Engineer: A loop phenylalanine stands out at this site, with several side chains of our nanobody gathered around its ring. The target is a peptidase M24 domain-containing protein from Alphaproteobacteria.

Its sequence is: MTASLPSDLSHYTAAQDIARAVLTDITAHIVPGASEVSVHKACHDLMLAHGATDFWGNTPAFVLAGERLRLSVFDSSYVPSPKLFGENETITIDVGPRIDDYFGDSARTYFLRNGIIVSAAEAGEEEGEAMDFEAYLHGVFIKTVQPDMTFGDVHQKMSALVSENGYENLDLLDAYGHSIAASTDDFIIMEKRNERLLGDVNYFTFEPHIAKVGSSLAVKYEEIYYFDHGLVKMV

The starting nanobody is: QLQLVESGGGLVQAGGSMRLSCAASGSIINYEMGWHRQAPGKQRELVAAIVPTQTVYDDSVKGRFTISRDNTKNTVYLQMNSLKVEDTAVYYCARKPPGRSGAPEYWGQGTQVTVSS

The two are predicted to dock like this:
């Protein structure tokens, strides 16, 4: 694969624009009395309303709230909880809209406090620090990732940063992301010692799912990236 | 082109046990491996799935069926205990990438399990 601009970027951009629109619009559904079930359904409805033809995988969204924030789920294991949100709740939402054979893949963390969505800083010191650390990891990713790095090189760098700052990676495969490709045989995981080059694929995610060691709070933030003439950019 | 070959099916009396095997021609180590079944006139449905650190089971088989894997032999197993007539189906082995990946990319040819009363 080359580091030059992917030829199908406009299609992936359309799908990723849907993902981000859903993650913005979903805030109206994150209220006391909602549940993972109702928010999950709203994610699906919003995807269709924004022009998705389907979703990829077995479910349109992974919605995890409260004690379930630390769960790392795989496609076949996810079932949304019917437990109702109270006035205070923390929720992660990971959505995967699809337009034909093109996929979006994004995740956000939301803080419901006293019945309304607030910023991480407003939610609490630990919440603010965790989301600042997510932003820091994405900033380092954007600043340092090059086409001649391997998926394993990125894993090693991110694992060191996560560990050195007292966090742990919650992903069930200890991964920080994966490629997005038309062929499932080219599903390349950002995992330990993976020697595949980032420049060999057109698109890849970066999606730390992290918690401070010993904490019940977990956060996730995910975007899709590509190279434009060797420069990493967000889709 | 990965190949998956199921074996171990056959006829068994209700209450009996049976072990299915699925031999893969390539690596299974970082993939979701699954057993699905299809009864006559029904849709193919997931029975059990396994990734390196987790398993999941359909509610109808929990406590009776156990999925396991041997990564050095690229083989997945389904131990089926306390079999019931309603477990009668063709059982298929499948592989898919983990996480958000959609339907399995490879399927075996299937092995018939028939549970007699």
């Amino acid at each position: 694969m080359t580091a030059s601009l992917p030829s199908d970027l406009s299609h992936y951009t359309a799908a990723q624009d849907i993902a981000r629109a859903v993650l913005t619009d979903i805030t109206a559904h994150i209220v006391p009395g909602a549940s993972e079930v109702s928010v999950h359904k709203a994610c699906h409805d919003l995807m269709l309303a924004h022009g998705a033809t389907d979703f990829w995988g077995n479910t349109p969204a992974f919605v995890l709230a409260g004690e379930r924030l630390r769960l790392s789920v795989f496609d076949s294991s996810y079932v949304p909880s019917p437990k109702l949100f109270g006035e205070n709740e923390t929720i992660t939402i990971d959505v995967g809209p699809r337009i034909d054979d093109y996929f979006g893949d994004s995740a956000r963390t939301y803080f419901l406090r006293n019945g309304i969505i607030v910023s991480a800083a407003e939610a609490g010191e630990e919440e603010g620090e965790a989301m600042d650390f997510e932003a820091y990891l994405h900033g380092v990713f954007i600043k340092t990732v090059q086409p001649d790095m391997t998926f394993g090189d990125v894993h090693q760098k991110m694992s060191a940063l996560v560990s050195e700052n007292g966090y742990e990676n919650l992903d069930l495969l200890d991964a920080y992301g994966h490629s997005i490709a038309a062929s499932t045989d080219d599903f390349i995981i950002m995992e330990k010692r993976n020697e595949r080059l980032l420049g060999d694929v057109n698109y890849f995610t970066f999606e730390p799912h992290i918690a401070k060691v010993g904490s019940s709070l977990a956060v996730k933030y995910e975007e899709i990236y590509y190279f434009d003439h060797g420069l990493v950019k967000m889709v | 082109q990965l190949q998956l070959v199921e074996s171990g099916g056959g006829l068994v009396q209700a209450g009996g046990s049976m072990r299915l095997s699925c031999a893969a021609s390539g690596s299974i180590i970082n993939y979701e491996m699954g057993w699905h079944r299809q009864a006559p006139g029904k849709q193919r449905e997931l029975v059990a799935a396994i990734v390196p650190t987790q398993t999941v089971y359909d509610d109808s088989v929990k406590g009776r069926f156990t999925i396991s894997r041997d990564n050095t032999k690229n083989t997945v197993y389904l131990q089926m205990n306390s079999l019931k007539v309603e477990d009668t189906a063709v059982y298929y082995c499948a592989r898919k990438p983990p996480g958000r990946s959609g339907a399995p990319e490879y399927w075996g040819q299937g092995t018939q399990v028939t549970v007699s009363s």

Analyst: That ring is target Phe74, counting sequentially along each chain with no antibody numbering scheme. Every structure and effect here comes from computing and comparing complexes, and none is measured. Each candidate is judged against the parent, the best design so far.

Engineer: In the binder's CDR1, Asn30 hydrogen-bonds to target Glu191. Its CDR3 Arg100 lies against target Trp56 and Phe62 and forms salt bridges with Asp94 and Asp105. What is the binding outcome of N30K+R100E?

Analyst: Impaired binding is predicted, so the parent stays. No reliable pose emerges. A glutamate facing two target aspartates may be repelled, but losing the Asn30 hydrogen bond could also contribute.

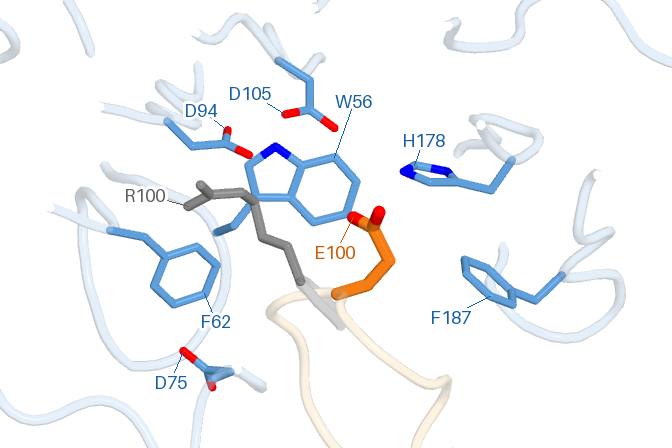
R100E is shown with the old side chain gray, the new one orange, and target residues, including Trp56, Asp94 and Asp105, blue. These views use one predicted model apiece and draw its polar contacts as dashes; the text goes by what most predictions agree on, which may be fewer bonds.

Engineer: Binder Gln54, in CDR2, rests on target Phe74 and hydrogen-bonds to the backbone of Ser72. What effect does Q54Y have?

Analyst: A very unfavourable one: predicted binding suffers greatly, and the mutation is dropped. The new contacts are uncertain. Tyrosine may be too bulky beside the target's ring, and probably cannot reproduce the amide's hydrogen bond.

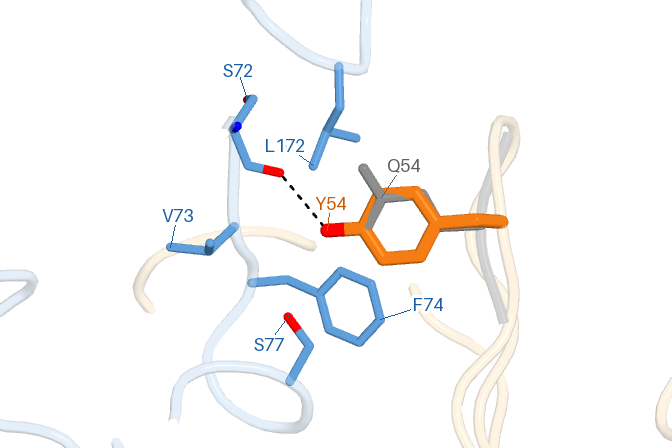
Q54Y appears with target Ser72, Phe74, Ser77 and Leu172.

Engineer: Return to binder Arg100, with its salt bridges and its hydrogen bonds to the target backbone at Thr59 and Asp94. How would R100F alone change the interaction?

Analyst: It likely wouldn't change predicted binding much, so the parent keeps arginine. Phenylalanine only grazes target Trp56, Phe103 and Asp105. Elsewhere, binder Asn30 gains packing on target Ile189, and binder Lys96 on target Asp75. Those gains may compensate, and the salt bridges seem less essential than they look.

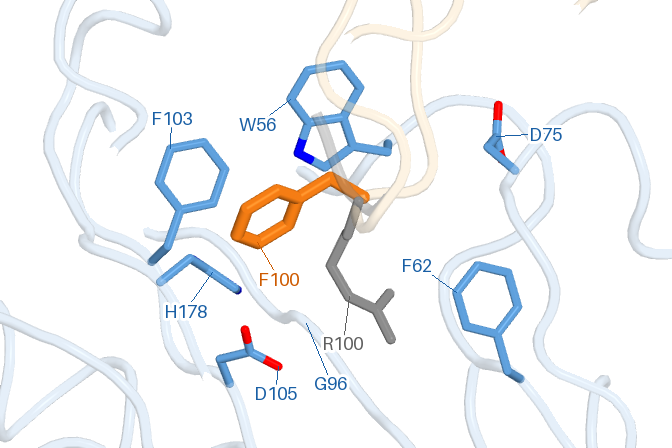
R100F is drawn with target Trp56, Phe62, Phe103 and Asp105.

Engineer: In the binder's CDR3, Pro97 sits against target Phe187, while Gly102 brushes target Gly57 and Asp75. How does P97E+G102L affect the favourability of binding?

Analyst: It goes down in the prediction, and neither mutation is kept. There is no dependable geometry to inspect. Proline restricts the backbone and glycine permits unusual turns, so replacing either could reshape the loop.

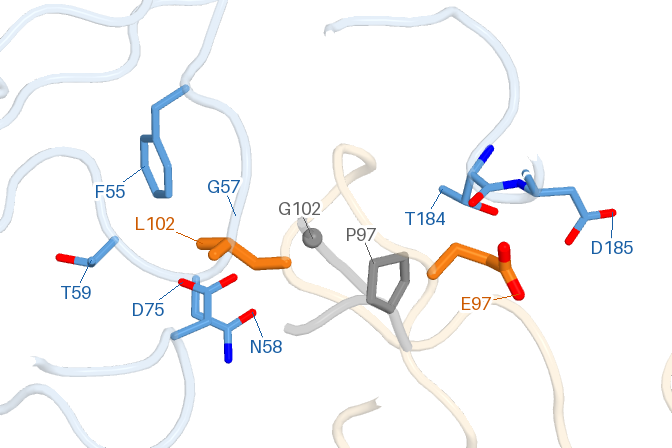
P97E+G102L is laid onto the parent's pose, with target Gly57, Asp75, Thr184 and Asp185.

Engineer: Binder Ala49, in CDR2, makes only light contact with target Phe74 and Ser76. How does the A49Y candidate bind compared with the parent?

Analyst: It is expected to bind more weakly, so alanine stays. The candidate's placement is unresolved, but light contact need not mean spare room, and tyrosine may crowd the target's ring.

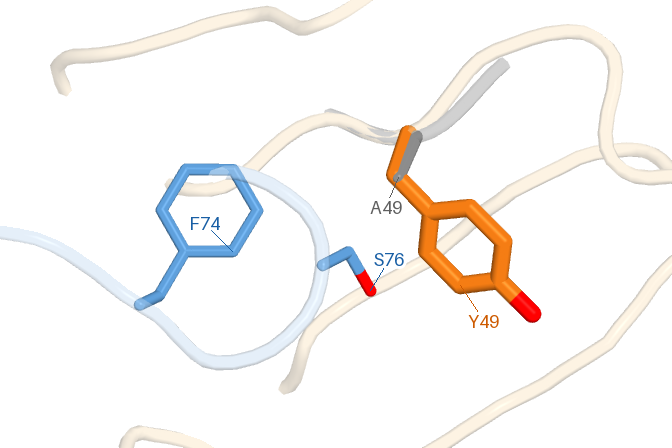
A49Y is shown beside target Phe74 and Ser76.

Engineer: N30T+A49S replaces that same alanine, along with the binder asparagine that bonds to target Glu191. What is the outcome?

Analyst: Modelled binding is impaired, and the parent stands. With no trustworthy pose, I can only suggest that threonine reaches Glu191 poorly, or that a serine hydroxyl is costly to bury beside Phe74. The pair doesn't separate those possibilities.

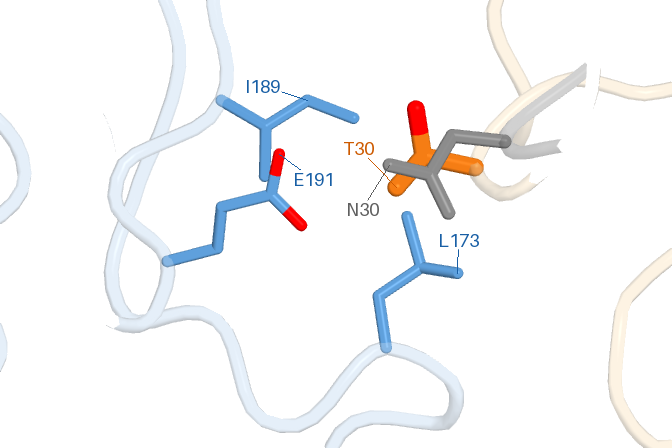
N30T appears with target Leu173, Ile189 and Glu191.

Engineer: Binder Glu32, in CDR1, lies along target Phe74 and hydrogen-bonds to Ser76. Characterise the effect of E32Q.

Analyst: Strongly unfavourable: computed binding suffers badly, so glutamate stays. The complex is too uncertain to give new contacts. Glutamine is almost the same shape, which suggests that the carboxylate matters, perhaps as a better acceptor for the serine hydroxyl.

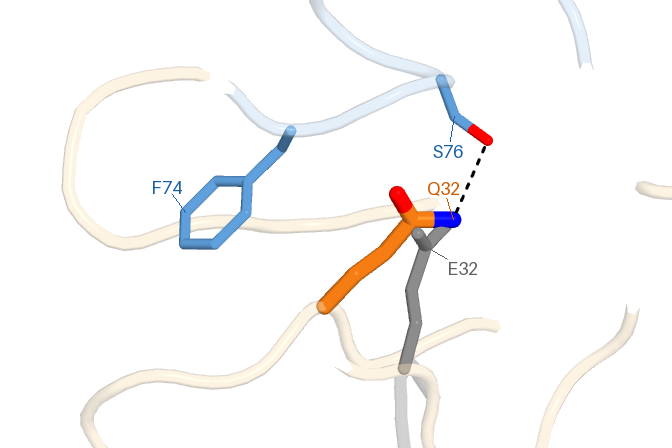
E32Q is drawn with target Phe74 and Ser76.

Engineer: Binder Thr53, in CDR2, has no consistent target contact, whereas binder Arg100 pairs with target Asp94 and Asp105. How would T53I+R100L change the interaction?

Analyst: It is predicted to weaken it greatly, and both mutations are discarded. No clear pose explains why. Since phenylalanine is tolerated at 100, lost charge alone is an unconvincing answer. Leucine may fit poorly there, or isoleucine may disturb CDR2.

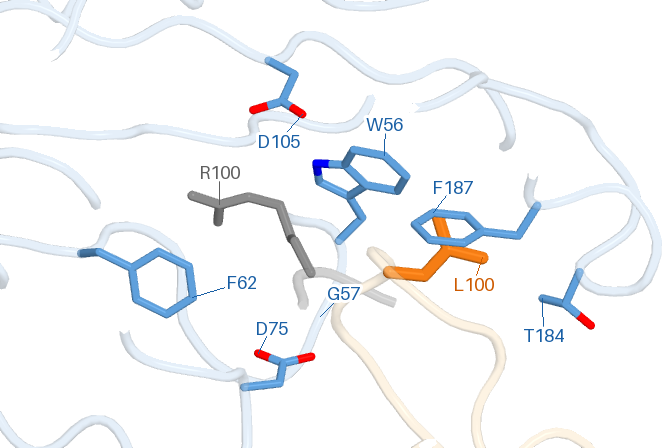
R100L is laid onto the parent's pose, with target Trp56, Phe62 and Asp105.

Engineer: The binder's CDR2 residues Val51 and Gln54 both touch target Phe74, and the glutamine also bonds to target Ser72. What does V51Y+Q54M do to the favourability of binding?

Analyst: The computed favourability goes down, so the parent remains. I can't place the new side chains reliably. Methionine lacks the amide for that hydrogen bond, and tyrosine may overfill the valine's space, so either could be responsible.

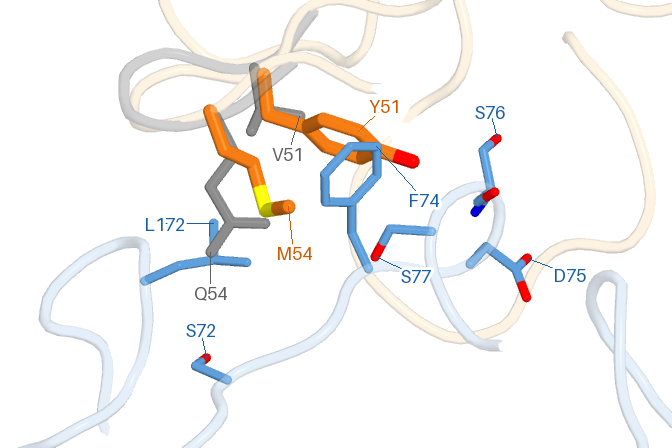
V51Y+Q54M is overlaid on the parent's pose, with target Ser72, Phe74 and Leu172.

Engineer: V51K+Q54N changes the same two binder residues against target Phe74. How does that candidate compare?

Analyst: It is predicted to bind far more weakly than the parent and is set aside. Its contacts are also unresolved. Lysine may bring charge into a nonpolar patch, while the shorter asparagine may not reach the Ser72 backbone.

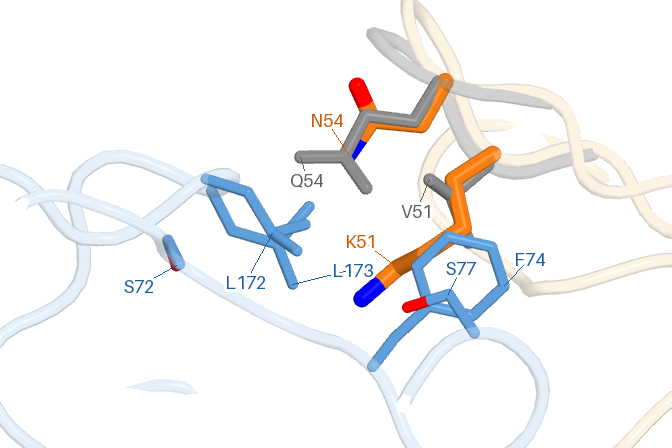
V51K+Q54N is overlaid on the parent's pose, with target Ser72, Phe74, Leu172 and Leu173.

Engineer: Back to binder Glu32, the partner of target Phe74 and Ser76. What is the binding outcome of E32K?

Analyst: Severely impaired binding is predicted, so glutamate is retained. No convincing pose is available. Both a neutral and a positive replacement fare badly, supporting the inference that this position needs its carboxylate.

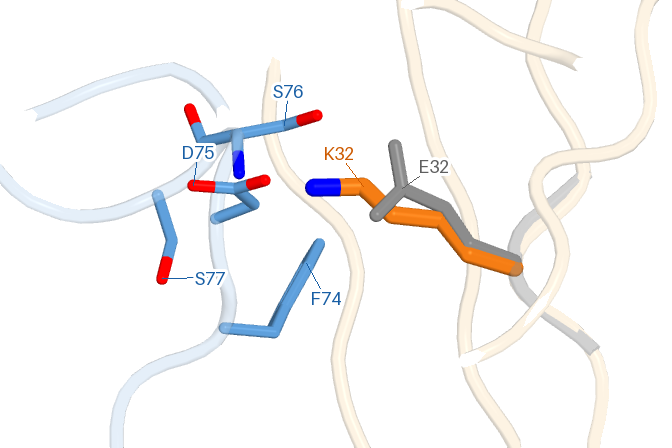
E32K is laid onto the parent's pose, with target Phe74, Asp75, Ser76 and Ser77.

Engineer: Binder Pro52, in CDR2, makes no lasting contact, and binder Gly99, in CDR3, only skims target Phe74 and Asp75. What effect does P52K+G99H have?

Analyst: A very favourable one: predicted binding improves greatly, and this candidate becomes the parent. Lys52 lies against target Leu173, and His99 against target His178 and Phe187. Binder Asn30, Tyr31 and Val51 gain packing on target Ile189, Phe187 and Leu172 respectively, although binder Arg100 loses its bond to the target's Thr59 backbone.

The lysine's hydrocarbon stem and the histidine's ring plausibly cover surface that proline and glycine leave bare. Neither mutation can take the credit alone.

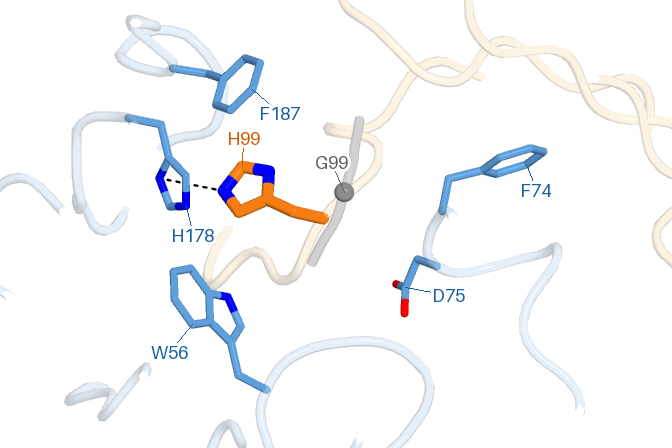
G99H is shown with target Phe74, Asp75, His178 and Phe187.

Engineer: In this parent, Asn30 touches target Leu173 and Ile189 and bonds to Glu191. Binder Lys96, in CDR3, forms a salt bridge with target Asp75. How would N30G+K96G change the interaction?

Analyst: It would be expected to weaken it sharply, so neither glycine is carried forward. Gly30 has only glancing contact with Leu173 and Ile189, and Gly96 has no stable partner. Binder Tyr31 also loses its packing on target Phe187, and binder Pro98 its backbone hydrogen bond with target Asp75. Those wider losses suggest that the glycines loosen the loops as well as removing contacts.

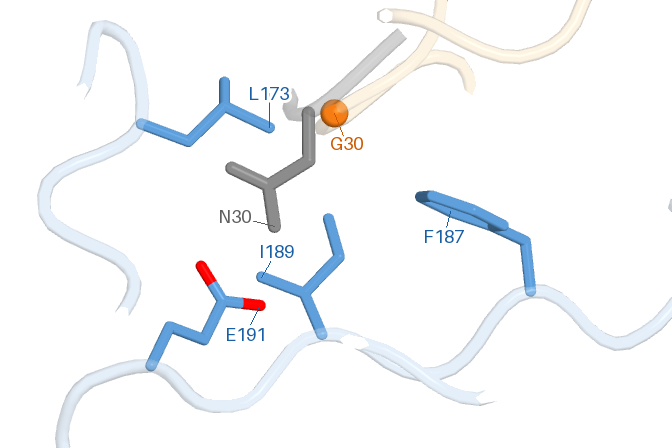
N30G appears with target Leu173, Phe187, Ile189 and Glu191.

Engineer: Binder Pro104, in CDR3, has no regular contact with the target. How does P104R affect the favourability of binding?

Analyst: It goes up greatly in the prediction, and the mutation joins the parent. Arg104 itself only brushes target Asp185. Binder Pro97 gains packing on target Trp56, while binder Arg100 gains packing on target Asp105 and a hydrogen bond from its backbone to target His178. Binder Lys96 loses its salt bridge to target Asp75, and Pro97 its packing on target Thr184.

So faint a direct contact hardly explains the gain. Removing proline may let CDR3 settle differently, perhaps helped by positive charge near an acidic target loop.

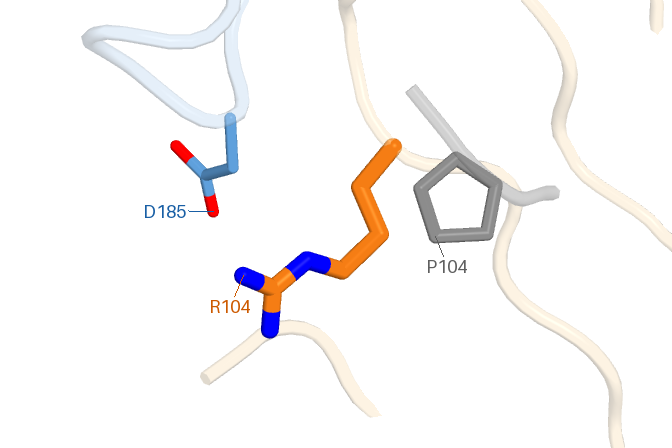
P104R is shown with target Asp185, with the old binder laid onto the new pose.

Engineer: Which design ranks highest overall?

Analyst: The one carrying P52K+G99H+P104R. It is predicted to bind far better than the start, with a confidently modelled interface.

Its sequence is: QLQLVESGGGLVQAGGSMRLSCAASGSIINYEMGWHRQAPGKQRELVAAIVKTQTVYDDSVKGRFTISRDNTKNTVYLQMNSLKVEDTAVYYCARKPPHRSGAREYWGQGTQVTVSS

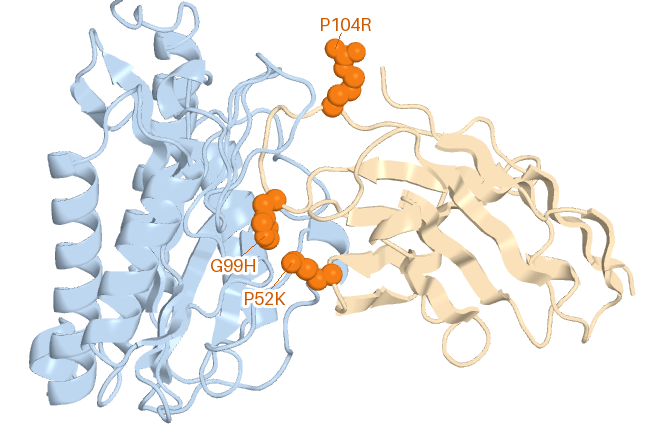
The whole final complex shows the target in pale blue and the binder in pale orange, with the side chains changed by P52K+G99H+P104R as orange spheres.

Engineer: What does this target want from a binder?

Analyst: The predictions favour a close fit around two target phenylalanines. At Phe74, that means compact nonpolar binder residues, Ala49, Val51 and Val56, with the Glu32 carboxylate bonding to target Ser76 and the Gln54 amide to target Ser72 and Ser77. At Phe187, it means the rings of binder Tyr31, Pro97, Pro98 and His99, with binder Asn30 bonding to target Glu191.

They also favour Lys52 and His99 together, and arginine over proline at binder position 104. Binder Arg100 complements the target's aromatic and acidic pocket, though phenylalanine does about as well in the starting design. They argue against removing the carboxylate at 32 or putting tyrosine at 49 or 54. Less certainly, because the evidence comes from pairs, they discourage bulk or charge at 51, glutamate or leucine at 100, and stripping 30 and 96 to glycine.